# A nanobody interface on a bacterial uracil-DNA glycosylase-like protein

An arginine, able to offer both a positive charge and a long aliphatic stem, projected from a largely helical site on the target, a bacterial uracil-DNA glycosylase-like domain-containing protein. A nanobody directed at this site was mutated in rounds, each starting from the best design so far, the incumbent. All structures and binding effects described here were computed, and none was measured experimentally.

Target sequence: MPELFVKQLASYHAPGVFNPWSETDPQNDRGPQGPQIRRAQLQQYLAERIGKAKLLLVAEAIGYQGGHFSGIPMTSERLLLGGLKGKGILPEHAIAGITPQRTSREEVRRDGFTEPTATIVWGFFADNAQDPRSFVLWNAFPWHPYKPAAGLLSNRTPSDEELMDGHRVLHRMIELGSFTRIVAVGKKSASQLATLGIAACEVRHPANGGAGLFRRQMAELLKGV

Starting nanobody: QVQLVESGGGLVQAGGSLRLSCAASGYTIELLDMGWYRQAPGKERELVAGISGDDGSTYYADSVKGRFTISRDNAKNTVYLQMNSLKPEDTAVYYCAARDIFSRTYNYWGQGTQVTVSS

Modelled complex:
């Protein structure tokens, strides 16, 4: 089930989009095994959560600071490599059934990239003693849209056409899971989900000074779970 | 690998009916968008009818609406095109095509089956 779902994710290709589960990043990956490692990590992440997690949190798209190298939405490689232990965020919070492997070269970022939004999200659940298997983190566009002129270490907003491609994936994720609450992380995500006809609760995106409001809104939302 | 085998083509008089079949192997059709394309001599291949793997939604070209029906039998892993009220303009090679429901591109194609509609 998660294995087939991840295989299907790997089949997507579009101009200006990096697929972490089928493509090697020729400049920034350590070697050719990046896609295989990223598939295994996402497969394990989902296997530990599907059928159990009641919350689905949806942000806009994968970025190079997160899922591009880790293979897991809203999850930085630095987290998987143990670099966030000082914040109470451990690699086994994300995946416990396999040992995480680095896919990026150390020359690009010694300790792996970190995604500040992802750190705030993971930190919230850790600080509130939530079971890390009680939620799934996802993206409305589940691949990495980049700026071709700037290269693979860049991010852009997915187009409307690209978001429609992600729609089928999101509906499939919802069918596979047992989610009782879908949370839109930020106004852009909320607008995207509304356009797709998916009922979701909006919370403030943690970026740009939003971390405090994000935490308060999420805490209030958890009271109703 | 997905393999697609068409059958059911032939010669039929105008106003008649044919039923095309496309048997898929190597993948369940519930995970494939499937469609029927046709190509008349000297013309480009055109999508005639389609069915989505995930929800079974159907599409029809304007030229065939009300006359053609696409359907599927998941147990037989087969998609059908029922063609009624056939016209000489429907004469073409009909191809079954498929793509993974997460893919943009129809990558799997059958060999085609000839449909000829005589006056």
């Amino acid at each position: 089930m998660p294995e087939l779902f991840v295989k299907q994710l790997a089949s997507y290709h579009a101009p200006g989009v990096f697929n972490p589960w089928s493509e090697t990043d020729p400049q920034n990956d350590r070697g050719p095994q990046g896609p295989q490692i990223r598939r295994a990590q996402l497969q394990q992440y989902l296997a530990e959560r599907i059928g159990k997690a009641k919350l689905l949190l949806v942000a806009e798209a994968i970025g190079y600071q997160g899922g591009h190298f880790s293979g897991i939405p809203m999850t930085s490689e630095r987290l998987l490599l143990g670099g966030l232990k000082g914040k109470g965020i451990l690699p086994e919070h994300a995946i416990a059934g396999i040992t995480p492997q680095r896919t990026s070269r150390e020359e690009v970022r010694r300790d792996g990239f970190t995604e500040p939004t992802a750190t705030i999200v993971w930190g919230f659940f850790a600080d509130n003693a939530q079971d890390p298997r009680s939620f799934v983190l996802w993206n409305a566009f589940p691949w990495h849209p980049y700026k071709p002129a700037a290269g693979l270490l860049s991010n852009r907003t997915p187009s409307d056409e690209e978001l429609m491609d992600g729609h089928r994936v999101l509906h499939r994720m919802i069918e596979l899971g047992s989610f009782t609450r879908i949370v839109a992380v930020g106004k852009k995500s909320a607008s995207q989900l509304a356009t797709l006809g998916i009922a979701a609760c909006e919370v403030r995106h943690p970026a740009n000074g939003g971390a405090g409001l994000f935490r308060r809104q999420m805490a209030e939302l958890l009271k109703g779970v | 690998q997905v393999q697609l085998v068409e059958s059911g083509g032939g010669l039929v008089q105008a106003g008649g009916s044919l039923r095309l079949s496309c048997a898929a192997s190597g993948y369940t059709i519930e995970l494939l968008d499937m469609g029927w394309y046709r190509q008349a001599p000297g013309k480009e291949r055109e999508l005639v009818a389609g069915i989505s793997g995930d929800d079974g939604s159907t599409y029809y070209a304007d030229s065939v609406k009300g006359r053609f029906t696409i359907s599927r039998d998941n147990a037989k892993n087969t998609v059908y095109l029922q063609m009624n009220s056939l016209k000489p303009e429907d004469t073409a090679v009909y191809y079954c095509a498929a793509r993974d429901i997460f893919s943009r591109t129809y990558n799997y194609w059958g060999q085609g089956t000839q449909v000829t509609v005589s006056s």

Residues are numbered sequentially along each chain, without an antibody numbering scheme.

## CDR3 and the acidic residues around target Arg168

In round 1, binder Ile101 to Leu in CDR3 scored level with the starting design, which remained the incumbent. Either residue lay against target Arg168 and hydrogen-bonded to it through the binder backbone. A main-chain bond would plausibly be indifferent to an exchange between these isomers.

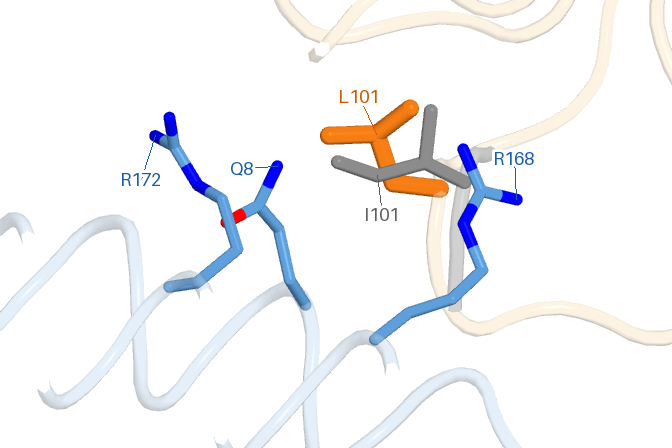
Binder Ile101 to Leu, with the old side chain in gray, the new one in orange, and target Gln8, Arg168 and Arg172 in blue. The close-ups each come from a single predicted structure, whose polar contacts are dashed; the text goes by what most predictions agree on, which may be fewer bonds.

Round 2, Ser103 to Gly in CDR3, was strongly disfavored by the calculation. The serine had only grazed target Ser11, yet the variant could not be placed reliably. So slight a contact did not explain the loss; glycine may have made the loop too flexible.

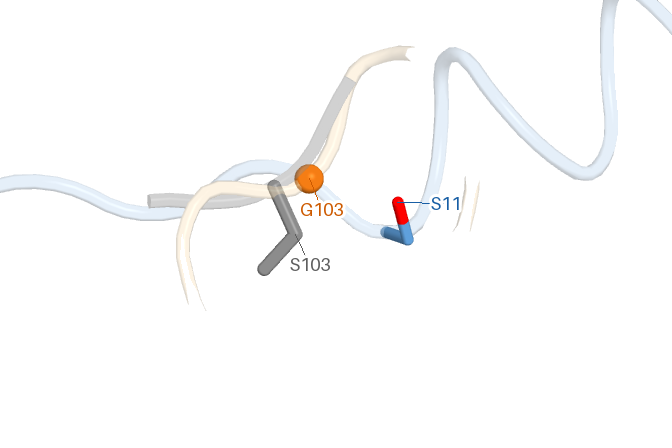
Binder Ser103 to Gly, beside target Ser11.

Round 3 combined Asp54 to Met in CDR2 with Ile101 to Leu, and predicted binding was essentially unchanged. Methionine traded a salt bridge to target Arg168 for packing against Arg168 and His171, while binder Leu101 kept the backbone hydrogen bond. The new packing may have offset the lost charge pair. Neither mutation was retained.

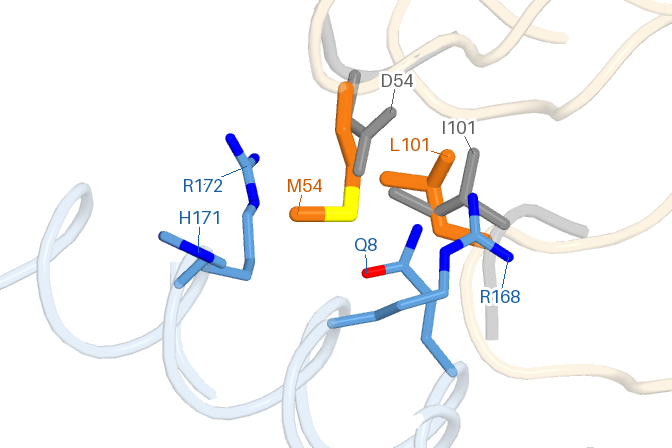
Binder Asp54 to Met and Ile101 to Leu, with target Gln8, Arg168, His171 and Arg172.

With Asp33 to Glu in CDR1, round 4 scored far below the incumbent. The aspartate had formed a salt bridge with target Arg168, whereas the glutamate variant had no dependable binding mode. Since the charge was conserved, the extra methylene was probably hard to accommodate.

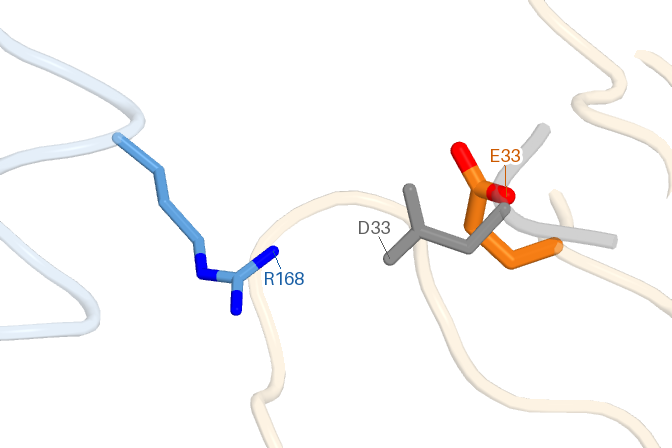
Binder Asp33 to Glu, beside target Arg168.

Round 5 paired Leu31 to Glu in CDR1 with Phe102 to Gly in CDR3, and the modelled interaction became much weaker. The leucine had rested on target Leu4 and Arg172, and the phenyl ring among target Phe5, Gln8, Leu9, Val169 and Arg172. No convincing complex emerged. Loss of nonpolar surface was a likely cause, though the two mutations could not be separated.

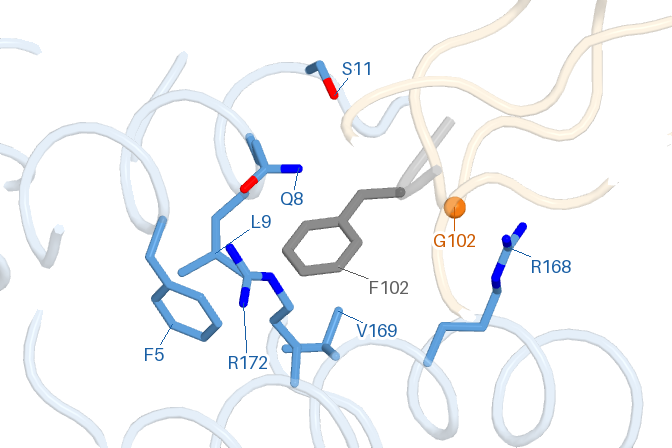
Binder Phe102 to Gly, overlaid on the incumbent's pose, with target residues including Phe5, Gln8, Leu9 and Val169.

In round 6, Asp100 to Ser in CDR3 outperformed the starting design in silico and became the incumbent. The aspartate had leaned on target Gln8; the serine hydrogen-bonded to target Ser11 and fitted against Ser11 and Tyr12. A small, neutral hydroxyl may have suited this uncharged patch better than a carboxylate.

The nanobody also shifted. Binder Asp33 and Asp54 lost their salt bridges to target Arg168, Asp54 paired with target Arg172 instead, and binder Ile101 and Phe102 reached target Gln8 and Trp143, respectively. The gain may therefore have reflected the whole rearrangement.

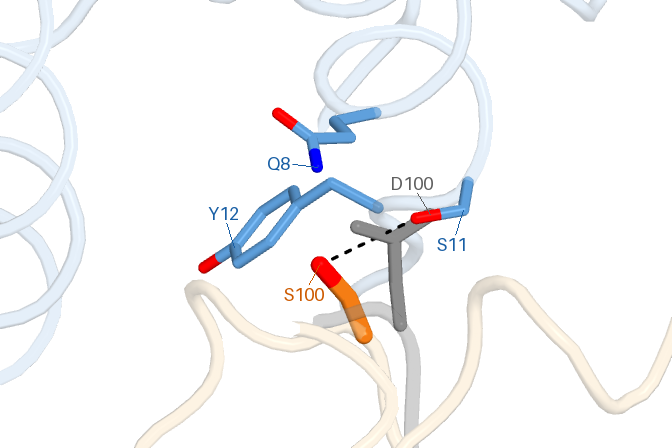
Binder Asp100 to Ser, with the earlier binder superposed on the new pose, near target Gln8, Ser11 and Tyr12.

## The target helix from Met164 to Arg172

Round 7 introduced Arg99 to Asn and Arg104 to Tyr, both in CDR3, and was predicted to diminish binding sharply. In the incumbent, binder Arg99 lay near the like-charged target Arg168, while binder Arg104 touched target Met164 and made a backbone hydrogen bond to target Asp165. The variant found no well-defined position, so any relief of repulsion was apparently outweighed.

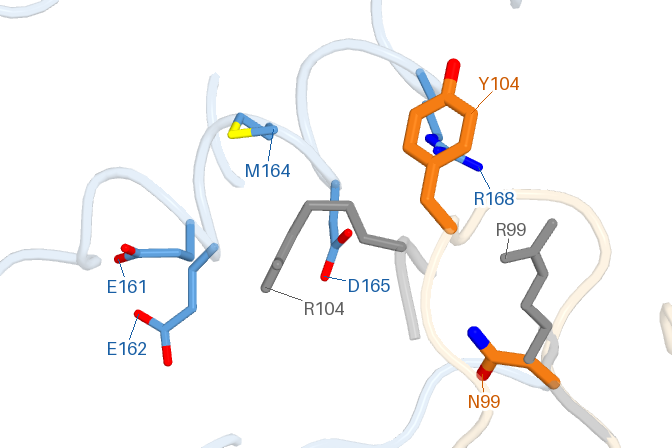
Binder Arg99 to Asn and Arg104 to Tyr, overlaid on the incumbent's pose, near target Met164, Asp165 and Arg168.

Tyr27 to Lys in CDR1, together with Arg104 to Leu, underperformed badly in silico in round 8. Binder Tyr27 had hydrogen-bonded to the backbone of target Lys7 and lain against target Ser11; the variant's contacts were uncertain. Removal of Arg104 was shared with the previous round, which suggested a role for it, but neither round isolated that change.

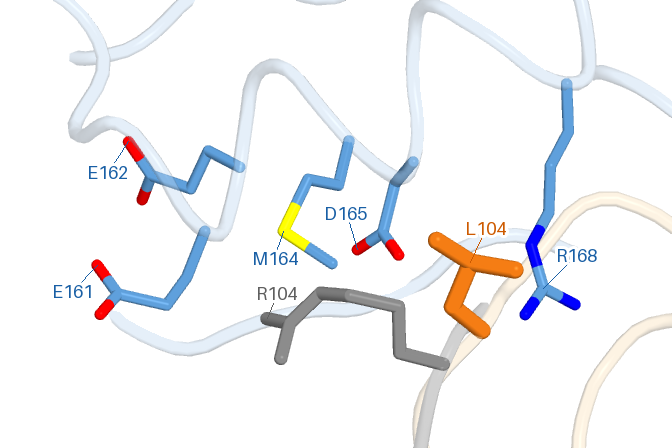
Binder Arg104 to Leu, overlaid on the incumbent's pose, near target Glu161, Met164 and Asp165.

Round 9, Asp54 to Tyr in CDR2, scored far below the incumbent. The ring still met target Arg172, but the salt bridge was gone. In the shifted arrangement, bulky neutral packing seemed a poor substitute for a complementary charge.

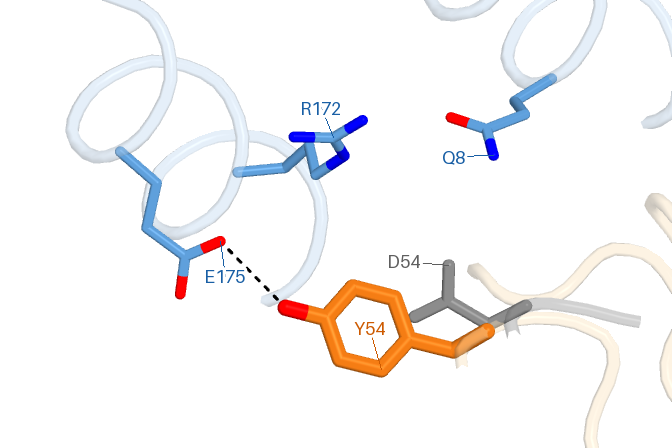
Binder Asp54 to Tyr, with target Gln8, Arg172 and Glu175.

## CDR3 near target Tyr12 and Trp143

The calculation strongly disfavored round 10, which joined Ser100 to Thr with Ser103 to Arg. Both binder serines had contacted target Tyr12, and Ser100 had supplied the hydrogen bond to target Ser11. The double mutant could not be positioned with confidence. Threonine retains a hydroxyl, but its added methyl may have crowded the site; this round alone could not assign the loss.

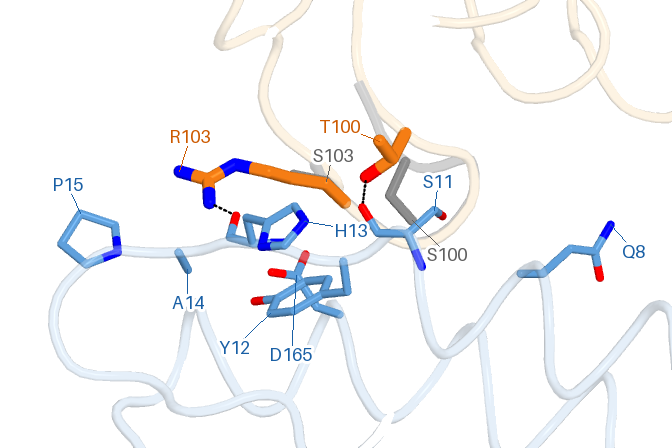
Binder Ser100 to Thr and Ser103 to Arg, near target Ser11, Tyr12 and His13.

In round 11, binder Phe102 to Asn made the modelled interaction much weaker. The ring had nestled among target Gln8, Leu9, Trp143, Arg168 and Val169, and no reliable complex formed without it. A short polar amide was presumably ill suited to this largely nonpolar pocket.

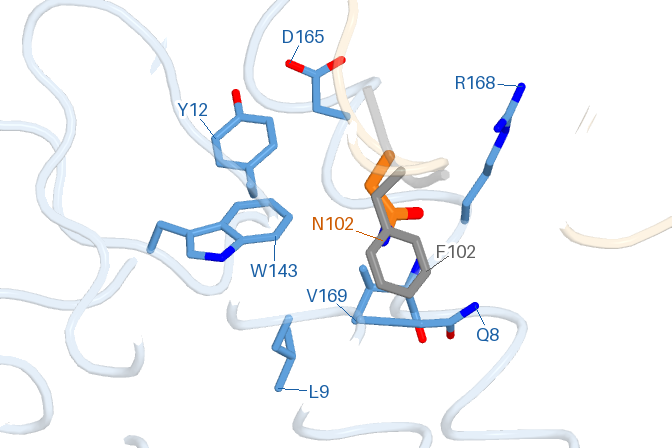
Binder Phe102 to Asn, near target Leu9, Trp143, Arg168 and Val169.

Round 12 tested Phe102 to Pro with Arg104 to Asp, and the pair scored far below the incumbent. The variant's placement was unresolved. Proline could hardly replace the ring's contacts with target Leu9 and Trp143, and aspartate would bring negative charge near target Asp165. Either mutation might have sufficed.

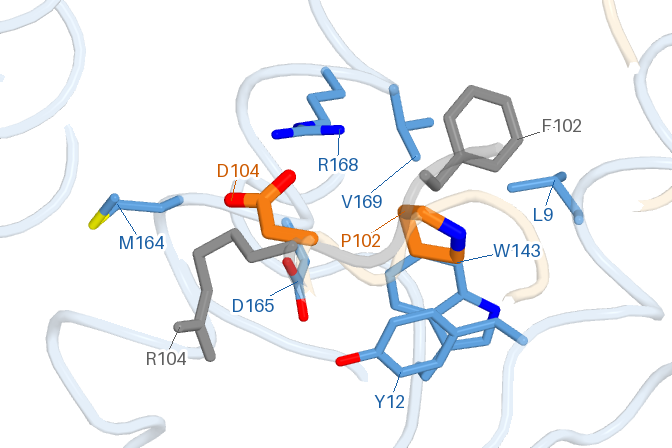
Binder Phe102 to Pro and Arg104 to Asp, overlaid on the incumbent's pose, near target Leu9, Trp143, Met164 and Asp165.

Binder Ser100 to Gln, in round 13, was predicted to diminish binding greatly. The serine's fit against target Ser11 and Tyr12 gave way to an ill-defined complex. Glutamine can also form hydrogen bonds, so its size was the likelier problem, consistent with the crowding proposed for threonine.

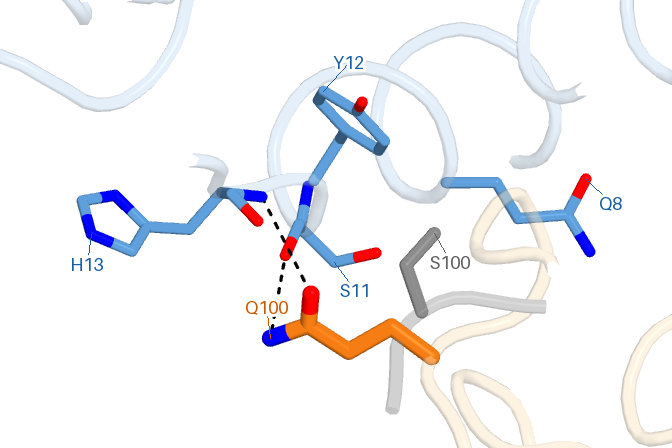
Binder Ser100 to Gln, with target Gln8, Ser11, Tyr12 and His13.

Round 14 combined Tyr27 to Phe in CDR1 with Ser103 to Arg in CDR3; it scored above the incumbent and replaced it. Binder Arg103 kept the contact with target Tyr12 and added a hydrogen bond to the backbone of target His13, and binder Asn107 gained a bond to that backbone too. Binder Phe27, lacking the hydroxyl, lost the bond to target Lys7 and made no persistent contact.

The longer reach of arginine toward the target loop was a plausible source of the gain, although neither mutation was tested alone. Its acceptance here also pointed to threonine as the liability in round 10.

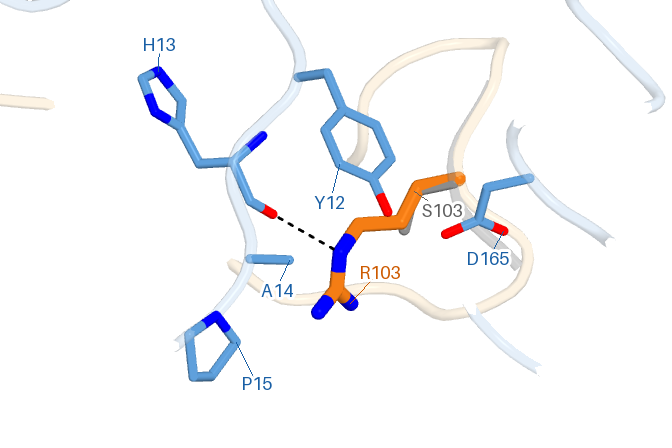
Binder Ser103 to Arg, with target Tyr12, His13, Ala14, Pro15 and Asp165.

## Target Arg172 and the neighboring pocket

In round 15, Asp54 to Thr in CDR2 underperformed the new incumbent in silico. Threonine gave up the salt bridge to target Arg172 and made no lasting contact of its own, though binder Phe27 came to rest on target Ser11. As with tyrosine, the missing negative charge was the probable cause.

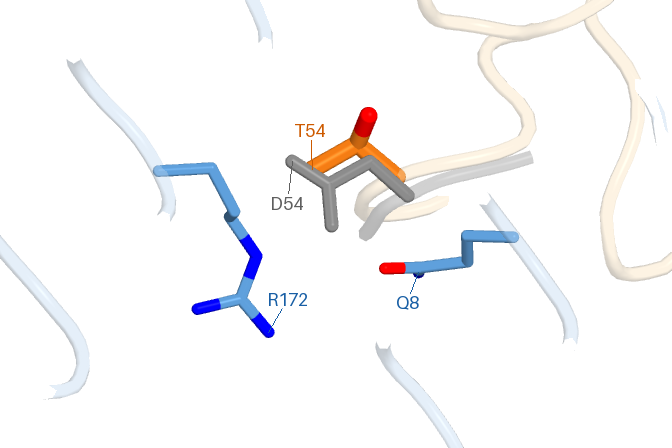
Binder Asp54 to Thr, with target Gln8 and Arg172.

Round 16, Phe102 to Thr in CDR3, was heavily disfavored by the calculation. With the ring gone from between target Leu9, Trp143 and Val169, the nanobody had no reliable orientation. Threonine may have been too small, too polar, or both.

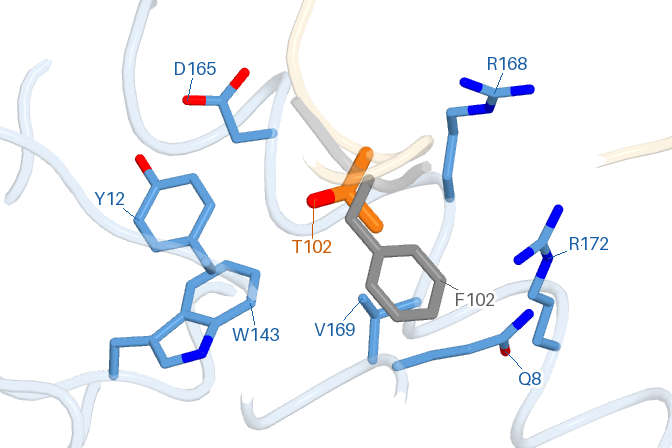
Binder Phe102 to Thr, near target Gln8, Trp143, Arg168 and Val169.

Binder Phe102 to Val, in round 17, left the modelled interaction far weaker. No credible arrangement replaced the ring's contacts in the same pocket. Because valine is nonpolar, hydrophobicity alone appeared insufficient, and the size and flat shape of phenylalanine probably mattered.

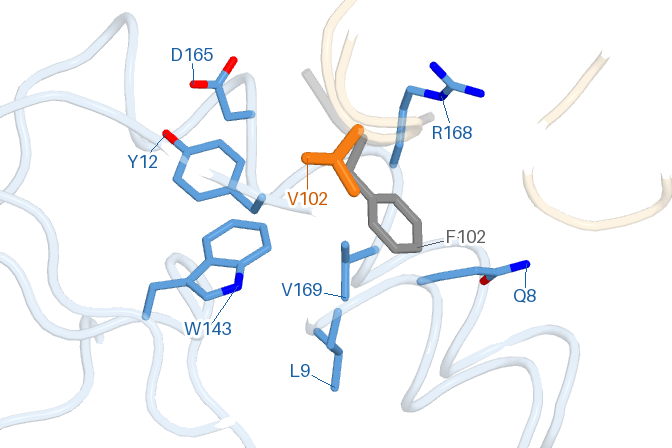
Binder Phe102 to Val, near target Leu9, Trp143, Arg168 and Val169.

## The interface as a whole

The best design was that of round 14, carrying Tyr27 to Phe, Asp100 to Ser and Ser103 to Arg. It scored far above the starting nanobody, and its interface was predicted with confidence.

Final nanobody: QVQLVESGGGLVQAGGSLRLSCAASGFTIELLDMGWYRQAPGKERELVAGISGDDGSTYYADSVKGRFTISRDNAKNTVYLQMNSLKPEDTAVYYCAARSIFRRTYNYWGQGTQVTVSS

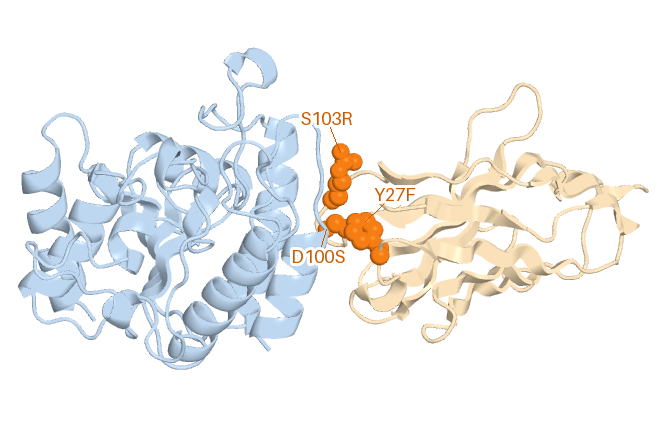
The final complex, with the target in pale blue, the binder in pale orange, and side chains that differ from the start as orange spheres.

The predictions favored an interface carried mainly by CDR3. Binder Phe102 occupied the pocket lined by target Leu9, Trp143 and Val169, and no smaller replacement tried was tolerated. Binder position 100 did best with a small, neutral serine beside target Ser11 and Tyr12. Arginine at binder position 103, reaching the backbone of target His13, was favored in the company of Phe27. Outside CDR3, the final arrangement preferred aspartate at binder position 54, opposite target Arg172.

The calculations argued against enlarging binder Ser100, placing glycine at 103, or neutralizing Asp54 once it had paired with target Arg172. They also supported keeping binder Arg104, although it was only ever changed alongside another residue. In the starting arrangement, lengthening binder Asp33 was strongly disfavored, whereas position 101 accepted either isoleucine or leucine.